# A helical minibinder against the conjugative transposon protein TraN

The starting design is a helical minibinder of 91 residues, modelled against the conjugative transposon protein TraN from Flavobacteriaceae. Every structure here is a prediction, and every outcome is judged by computation on those structures rather than by measurement.

Target sequence: MKKYVLASFIVLGSLSINAQDDVNASATLKVGDVIEIGNPSTSKYKHIKFPRANFIIKRNGVADYKSALGEEVVVTEVEMLKEGDTRISVKRKDGRRFFNTVSNVSISLEKAIEANEIKI

Starting design: FFREGLEEMRRISGGSSFHLSQLFIILYARMKRRDASLTSRQARAFAREYKKAARSRKARRRVIRVLRRLARRGSPAFRRFVREIIRLIQQ

Co-folded model of the target and the binder:
Amino acid sequence: MKKYVLASFIVLGSLSINAQDDVNASATLKVGDVIEIGNPSTSKYKHIKFPRANFIIKRNGVADYKSALGEEVVVTEVEMLKEGDTRISVKRKDGRRFFNTVSNVSISLEKAIEANEIKI
Amino acid sequence: FFREGLEEMRRISGGSSFHLSQLFIILYARMKRRDASLTSRQARAFAREYKKAARSRKARRRVIRVLRRLARRGSPAFRRFVREIIRLIQQ
Repeated sequence: MKKYVLASFIVLGSLSINAQDDVNASATLKVGDVIEIGNPSTSKYKHIKFPRANFIIKRNGVADYKSALGEEVVVTEVEMLKEGDTRISVKRKDGRRFFNTVSNVSISLEKAIEANEIKI
Repeated sequence: FFREGLEEMRRISGGSSFHLSQLFIILYARMKRRDASLTSRQARAFAREYKKAARSRKARRRVIRVLRRLARRGSPAFRRFVREIIRLIQQ
């Protein structure tokens, strides 16, 4: 009885820690990386291009943008724009659509980091 | 200062490479995140990438100057983390 309880405890702790370390081990941002949505800089996100509220409601979604806080997302594209700005595309890690609408959204990387709208 | 550091990293890389600028963006994000992981393994990863992207002695001195300015804006823990990166770049 004690043996299998100890093994379960160790395994659970290791998985949680390793997942965090794997995400943060890279010095670069690339396709497949997992990042976290942070706090919106206003009542909604300025640098993450979520769909407009009326479109979300039309698709039977809830237009509560603050609900995105803490969501893990996967980078699907990294694009260098003119002037050296970076645009990335992300999808939800859980495979669901954003607000029951779109699978991917665009992020202005530098501005979003400056505004604390994403965490890496 | 974020835009100044980003622009300097772009100049060091010859204007078209985002390797130095991307490394800077990620490091800047770590400075701003209160719960950021700042391990020796991660410092080695950053230093390795900076050394690959800034191969000349002149480029490395310029990178280090930008990193020192960034470190001054961060917490004591972040400053120690960046000092370790700089030490490893200079090896």

The binder's second helix lies across the target's loop around Ala27 and its helix around Ile113. The first helix reaches target Gly84, Glu110 and Glu114, while the third meets the loop at Asn24 and Ala27. Substitutions always refer to the binder.

## The edges of the site

The first design combines Arg3His, Lys32Val and Gln42Met. Arg3 grazes target Asp85 and Glu110, Lys32 hydrogen-bonds to target Asn116 and the backbone of Ile113 and Glu114, and Gln42 bonds to the target backbone at Asn24. The modelled interface deteriorates sharply, and no reliable pose emerges. Valine and methionine cannot donate these hydrogen bonds, a plausible cause, though the substitutions cannot be judged separately.

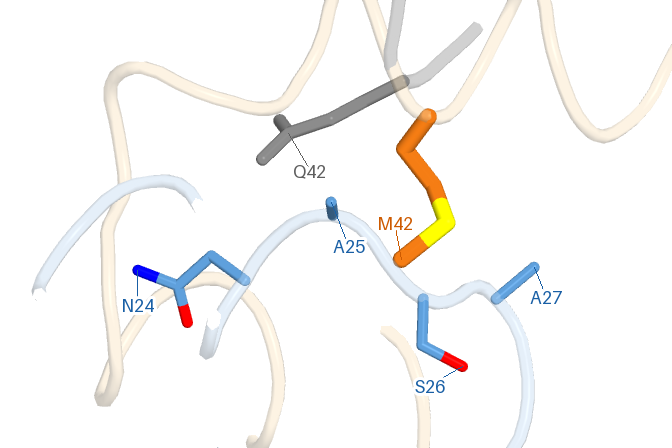
Gln42Met laid onto the earlier pose near target Asn24 to Ala27, with the old side chain gray, the new one orange and target residues blue. Each close-up shows one of several predicted models, with close polar atoms joined by dashes; some don't hold up in repeat predictions, and the text doesn't count them.

Next come Phe18Tyr, Arg33Leu and Ala45Ile. Phe18 rests on target Met80, Arg33 pairs with target Glu36 and lies against Lys119, and Ala45 skims target Ala25 and Ala27. The combination is expected to hurt. Its placement is uncertain, so the lost charge and added bulk are only possible explanations.

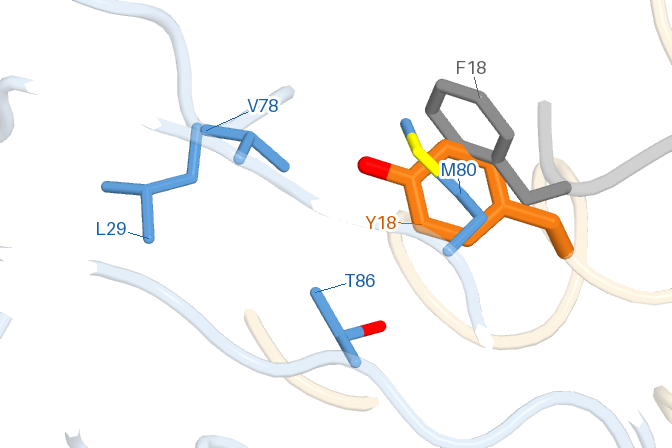
Phe18Tyr beside target Leu29, Val78, Met80 and Thr86.

## The second helix and its surroundings

Glu7Arg, Leu23Ile and Ile26Val arrive together. Glu7 has no lasting target contact, Leu23 touches target Ala27, and Ile26 covers target Ala27 to Leu29 and Ile120. This design is predicted to bind more tightly and becomes the running best, keeping all three substitutions. Val26 holds the loop but releases Ile120, Ile23 only brushes the loop, and binder Glu49 now reaches Ala27. Binder Gln22 and Arg30 lose hydrogen bonds to the loop's backbone. Arg7 finds no steady partner, but may suit the acidic surface nearby, while the reshaped side chains may seat the loop better.

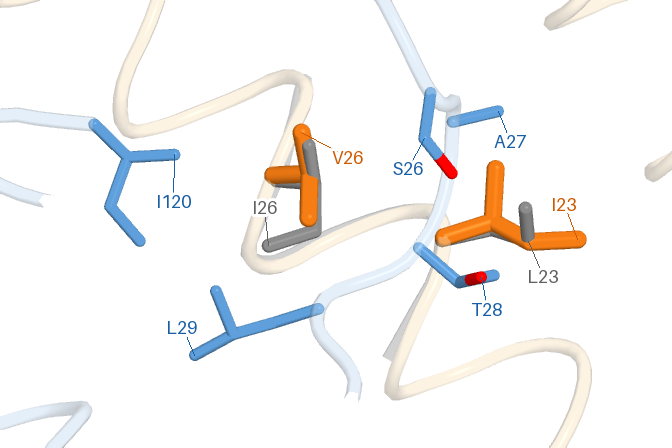
Ile26Val and Leu23Ile beside target Ser26 to Leu29 and Ile120.

Leu6His changes a residue lying against target Glu110, and Ser37Ala one without a stable contact. The prediction is essentially unchanged, so neither is kept. His6 still meets Glu110 and Ala37 grazes target Asn24, while binder Arg10 loses its hydrogen bond to target Gly84.

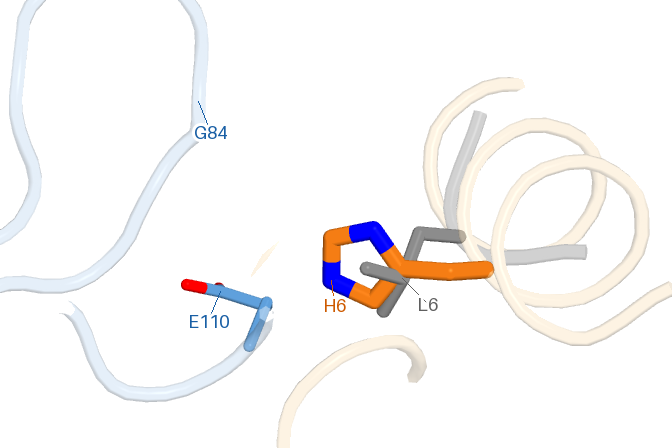
Leu6His beside target Gly84 and Glu110.

Gln22Trp replaces a side chain that now hydrogen-bonds to target Thr86. The result is a predicted loss. Tryptophan settles against target Val78 and Met80, but this nonpolar contact apparently fails to repay the missing bond or the cost of fitting a large ring.

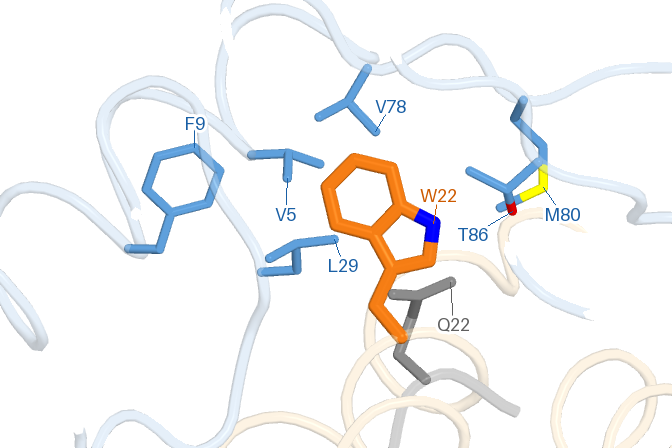
Gln22Trp among target Leu29, Val78, Met80 and Thr86.

Phe18Val shrinks a residue touching target Leu6 and Met80. The design performs about as well in silico and is set aside. Valine retains Met80, suggesting that this contact needs no aromatic ring.

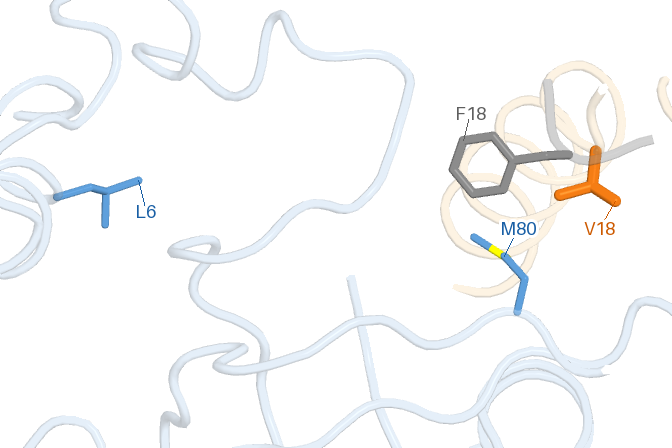
Phe18Val near target Leu6 and Met80.

## Around the target's Ala27 loop

Phe46Met alters a residue resting on target Ala27. The modelled interface improves, and this becomes the running best. Methionine keeps that contact, and binder Gln42 gains a hydrogen bond to the backbone of target Ser26. Binder Gln22 and Ile23 settle on the loop, although Val26 leaves Ala27. A flexible side chain probably accommodates the loop more easily than a rigid ring does.

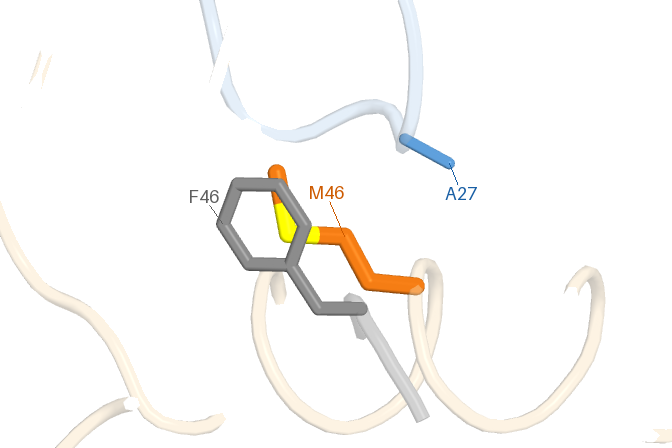
Phe46Met beside target Ala27.

The following design pairs Arg10Asn with Gln22Thr. Arg10 lies against target Gly84 and bonds to its backbone, while Gln22 touches target Thr28 and Met80 and bonds to Thr86. It is predicted to bind more weakly. Asn10 has no steady partner and Thr22 keeps only Thr28, so both may be too short to reach the former bonding partners.

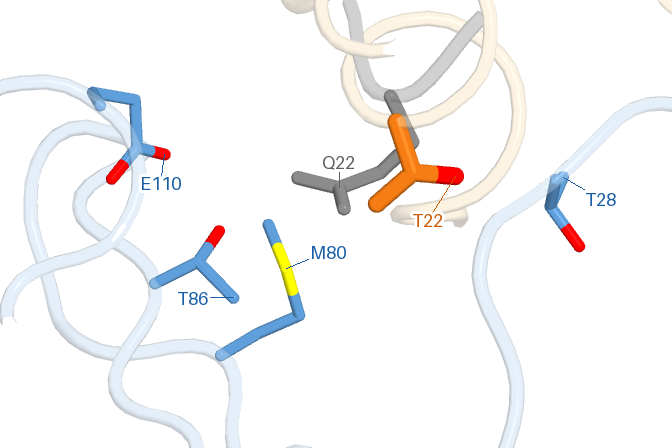
Gln22Thr among target Thr28, Met80, Thr86 and Glu110.

Phe2Arg, Ile25Arg and Arg41Tyr replace residues that lie, respectively, on target Glu110 and Glu114, on Leu109 and Glu110, and on Ala25. A large predicted loss follows, with no dependable pose. Although arginine might seem suited to the glutamates, placing its charge against Leu109 could be costly. The other substitutions may also contribute.

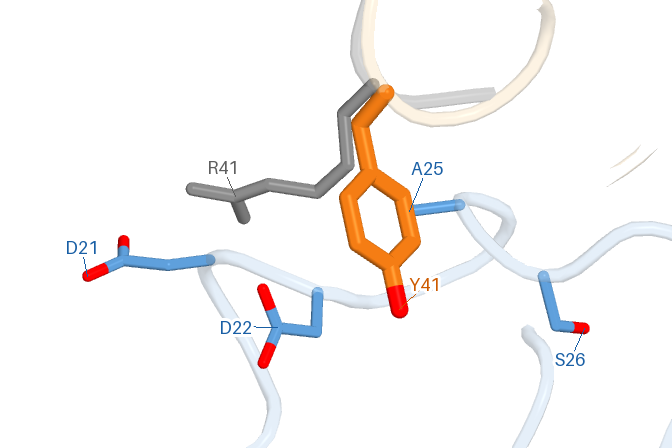
Arg41Tyr laid onto the earlier pose near target Asp21, Asp22, Ala25 and Ser26.

His19Trp and Ala45Tyr enlarge residues that only skim the target loop, at Thr28 and at Ala25 to Ala27 respectively. The design underperforms badly in silico. The new rings do meet Thr28 and Ala27, but binder Gln42 loses its bond to Ser26, Glu49 leaves Ala27, and Arg3 exchanges target Glu114 for Asp85. The added bulk seems to displace existing contacts.

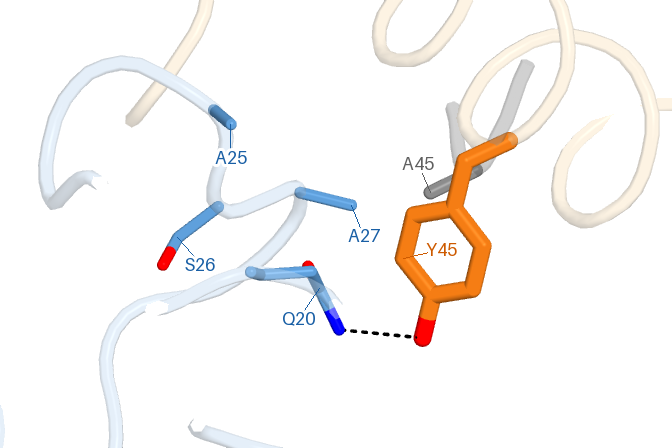
Ala45Tyr beside target Gln20 and Ala25 to Ala27.

## The hydrophobic face and positions beyond it

Another design carries Phe2Leu, Phe18His and the reversion Ile23Leu. Phe2 covers target Glu110 and Glu114, Phe18 meets target Met80 and Gly84, and Ile23 touches target Ala27. These changes are expected to hurt. The replacements keep most of that packing, but binder Arg3, Gln22 and Gln42 lose their polar links to target Glu114, Thr86 and Ser26, perhaps through a small shift in seating.

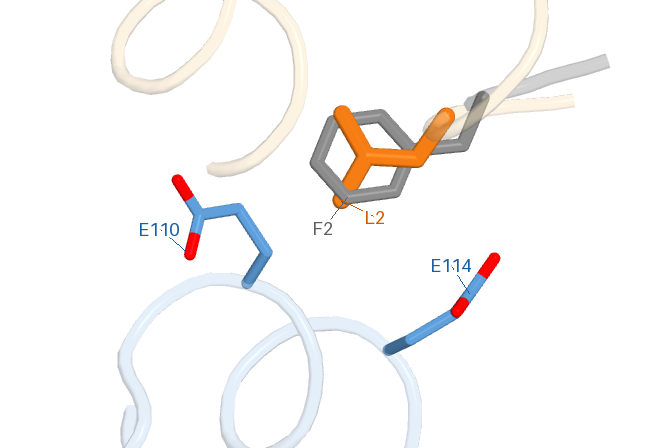
Phe2Leu beside target Glu110 and Glu114.

Asp35Pro changes a binder loop residue with no steady target contact. It makes no appreciable predicted difference and is not adopted here. Proline also stays clear of the target. Elsewhere, binder Arg30 replaces Gln42 in bonding to target Ser26, and Arg33 loses its salt bridge to target Glu36.

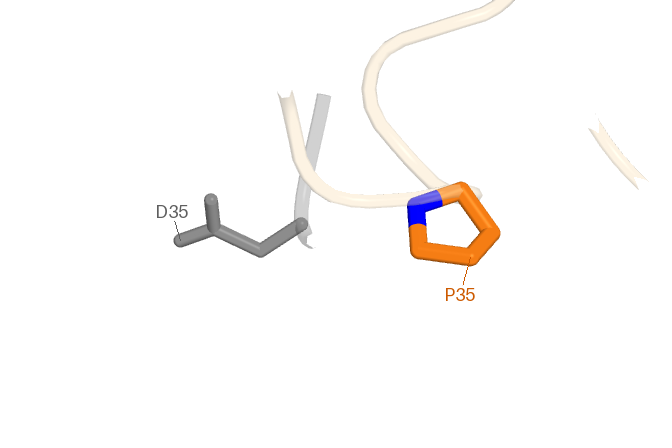
Asp35Pro, with the old binder laid onto the new pose and no target residue close enough to draw.

Phe2Val, Val26Ala and Ala29Leu are tried together. Phe2 lies on target Glu110 and Glu114, Val26 on target Thr28, and Ala29 on target Ile113 and Ile120. The modelled interface deteriorates greatly, leaving no trustworthy pose. Leucine may crowd the isoleucines, while the smaller residues may leave gaps.

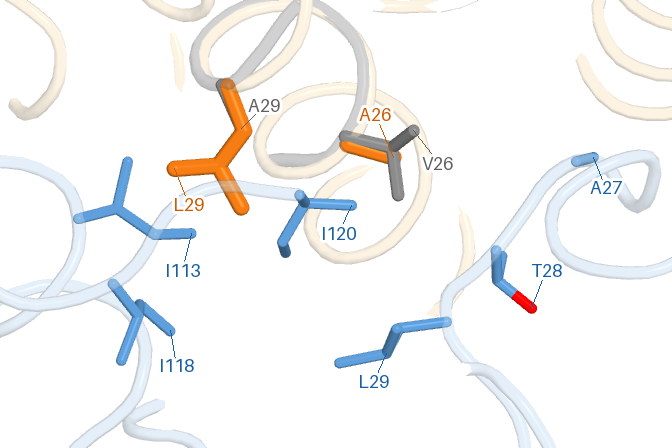
Ala29Leu and Val26Ala laid onto the earlier pose near target Ala27 to Leu29, Ile113, Ile118 and Ile120.

Ala59Lys affects a position in the fourth helix that does not engage the target. Predicted binding stays level, and the running best stands. Lysine likewise finds no partner.

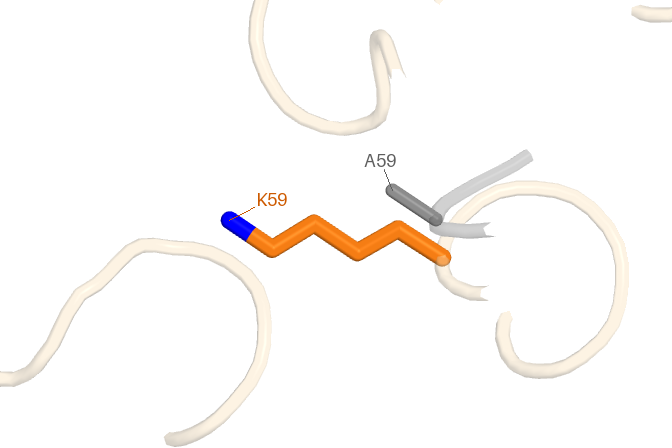
Ala59Lys, with no target residue close enough to draw.

Asp35Pro returns, now with Phe81Ala in the fifth helix. Neither original residue has a steady target contact. The pair brings a predicted gain and is carried forward as the running best. Both new residues remain off the interface, yet binder Arg10 gains salt bridges to target Asp85 and Glu110, while Ile23 leaves target Ala27. Since Asp35Pro alone is neutral, Phe81Ala or the combination probably matters, perhaps by adjusting how the helices pack. The contacts do not reveal how.

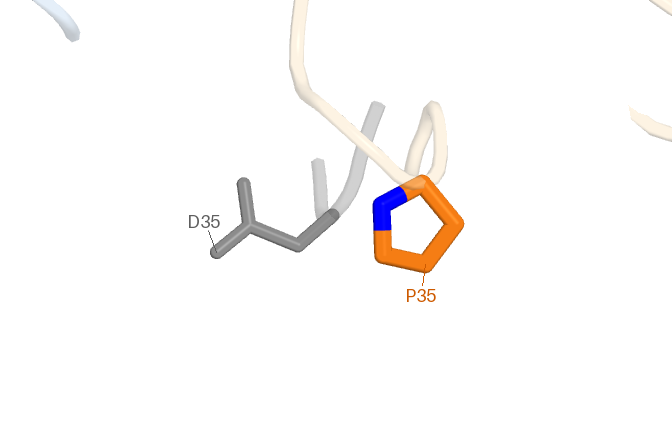
Asp35Pro, with no target residue within drawing range.

## The polar contacts and the rim

Arg10Lys, Gln22Ala and Arg41His form the next design. Arg10 engages target Gly84, Asp85 and Glu110, Gln22 touches target Thr28 and bonds to Thr86, and Arg41 lies on target Asp21 and Ala25. It is predicted to bind far more weakly. Lys10 keeps Gly84 but loses the salt bridges, Ala22 cannot bond to Thr86, and His41 moves to target Val23. Binder Gln42 also loses its bond to Ser26. Arginine's broad charged group may span the acidic residues better than lysine's, though that effect is not isolated.

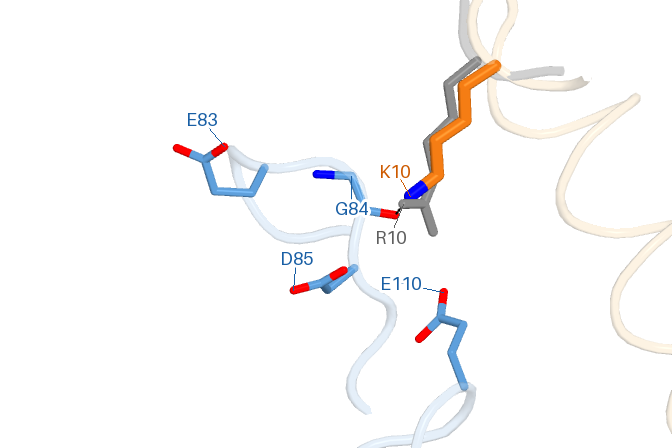
Arg10Lys beside target Glu83, Gly84, Asp85 and Glu110.

Ile12Phe and Ser13Lys change loop residues without lasting target contacts, while Gln22Asn shortens the partner of target Thr28 and Thr86. This design underperforms in silico. The loop residues remain unengaged, Asn22 bonds to the backbone of target Leu29 instead of Thr86, and binder Arg30 releases target Ile120. Glutamine's length again appears useful.

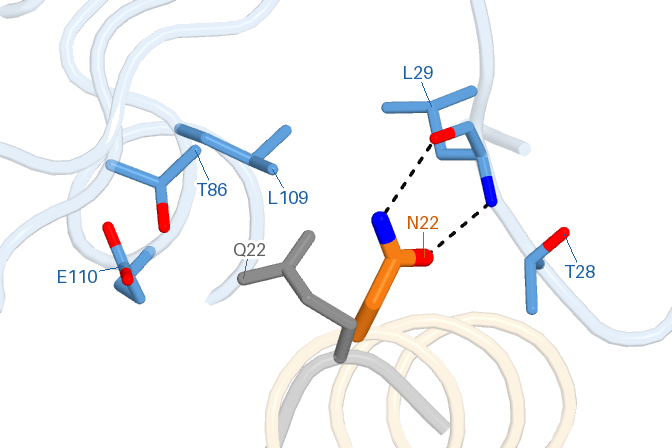
Gln22Asn among target Thr28, Leu29, Thr86, Leu109 and Glu110.

Ser40Phe replaces a residue with no stable contact, and Ala45Val one that skims target Ala25 and Ala27. Together they are expected to hurt severely, and the binder has no reliable placement. Crowding at position 45 would fit the earlier isoleucine and tyrosine results, although each came with other substitutions.

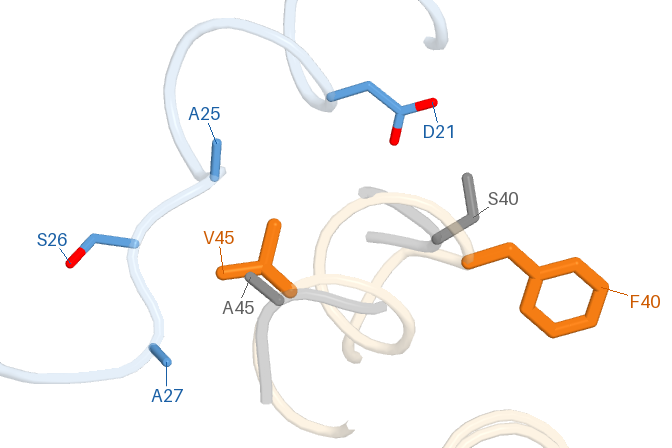
Ala45Val and Ser40Phe laid onto the earlier pose near target Asp21 and Ala25 to Ala27.

Phe2Tyr modifies the ring on target Glu110 and Glu114, and Thr39Ser a residue grazing target Asn24. The modelled interface is about as good as before, and neither is retained. Tyr2 keeps Glu114 but leaves Glu110, and Ser39 brushes target Asp22, suggesting some tolerance for conservative changes here.

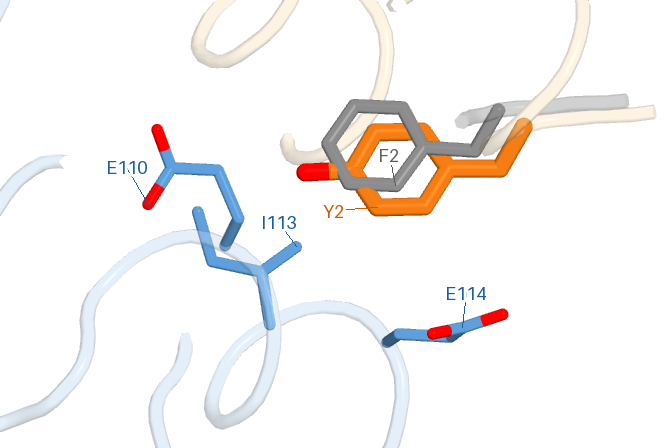
Phe2Tyr beside target Glu110, Ile113 and Glu114.

## What the target wants

The best design overall carries Glu7Arg, Leu23Ile, Ile26Val, Asp35Pro, Phe46Met and Phe81Ala. It far outperforms the start in silico, and its interface is predicted with confidence.

Final design: FFREGLREMRRISGGSSFHLSQIFIVLYARMKRRPASLTSRQARAMAREYKKAARSRKARRRVIRVLRRLARRGSPAFRRAVREIIRLIQQ

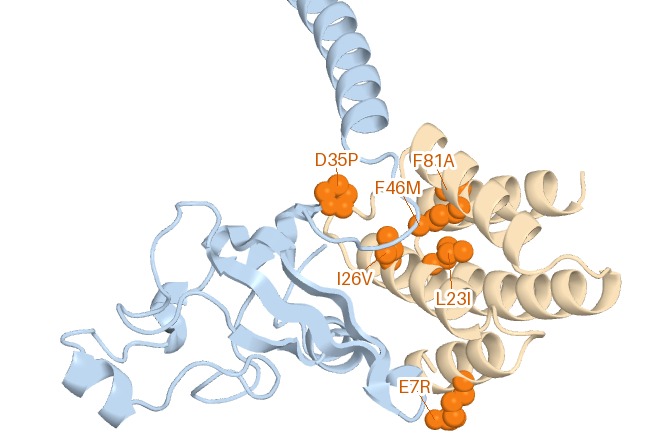
The final complex, with the target pale blue, the binder pale orange and side chains that differ from the start as orange spheres.

The predictions favor a compact nonpolar centre: binder Ile25 against target Leu109, Val26 against Thr28 and Leu29, a small Ala29 against Ile113 and Ile120, and a flexible Met46 against Ala27. At the rim, an aromatic residue at position 2 suits the target's glutamate side chains, while either phenylalanine or valine at position 18 serves for Met80.

Around this centre they favor long polar side chains. Binder Arg10 reaches target Gly84, Asp85 and Glu110, Gln22 reaches Thr86, and Arg3 pairs with Glu114. Binder Arg30, Lys32 and Gln42 donate hydrogen bonds to the target backbone, and Arg41 lies along the loop at Asp21 and Ala25.

The clearest thing to avoid is replacing Gln22, since every alternative tried accompanies a predicted loss. On evidence from combined substitutions only, the predictions also disfavor shortening Arg10, making Lys32 or Gln42 nonpolar, placing a charge at position 25, and enlarging Ala29 or Ala45.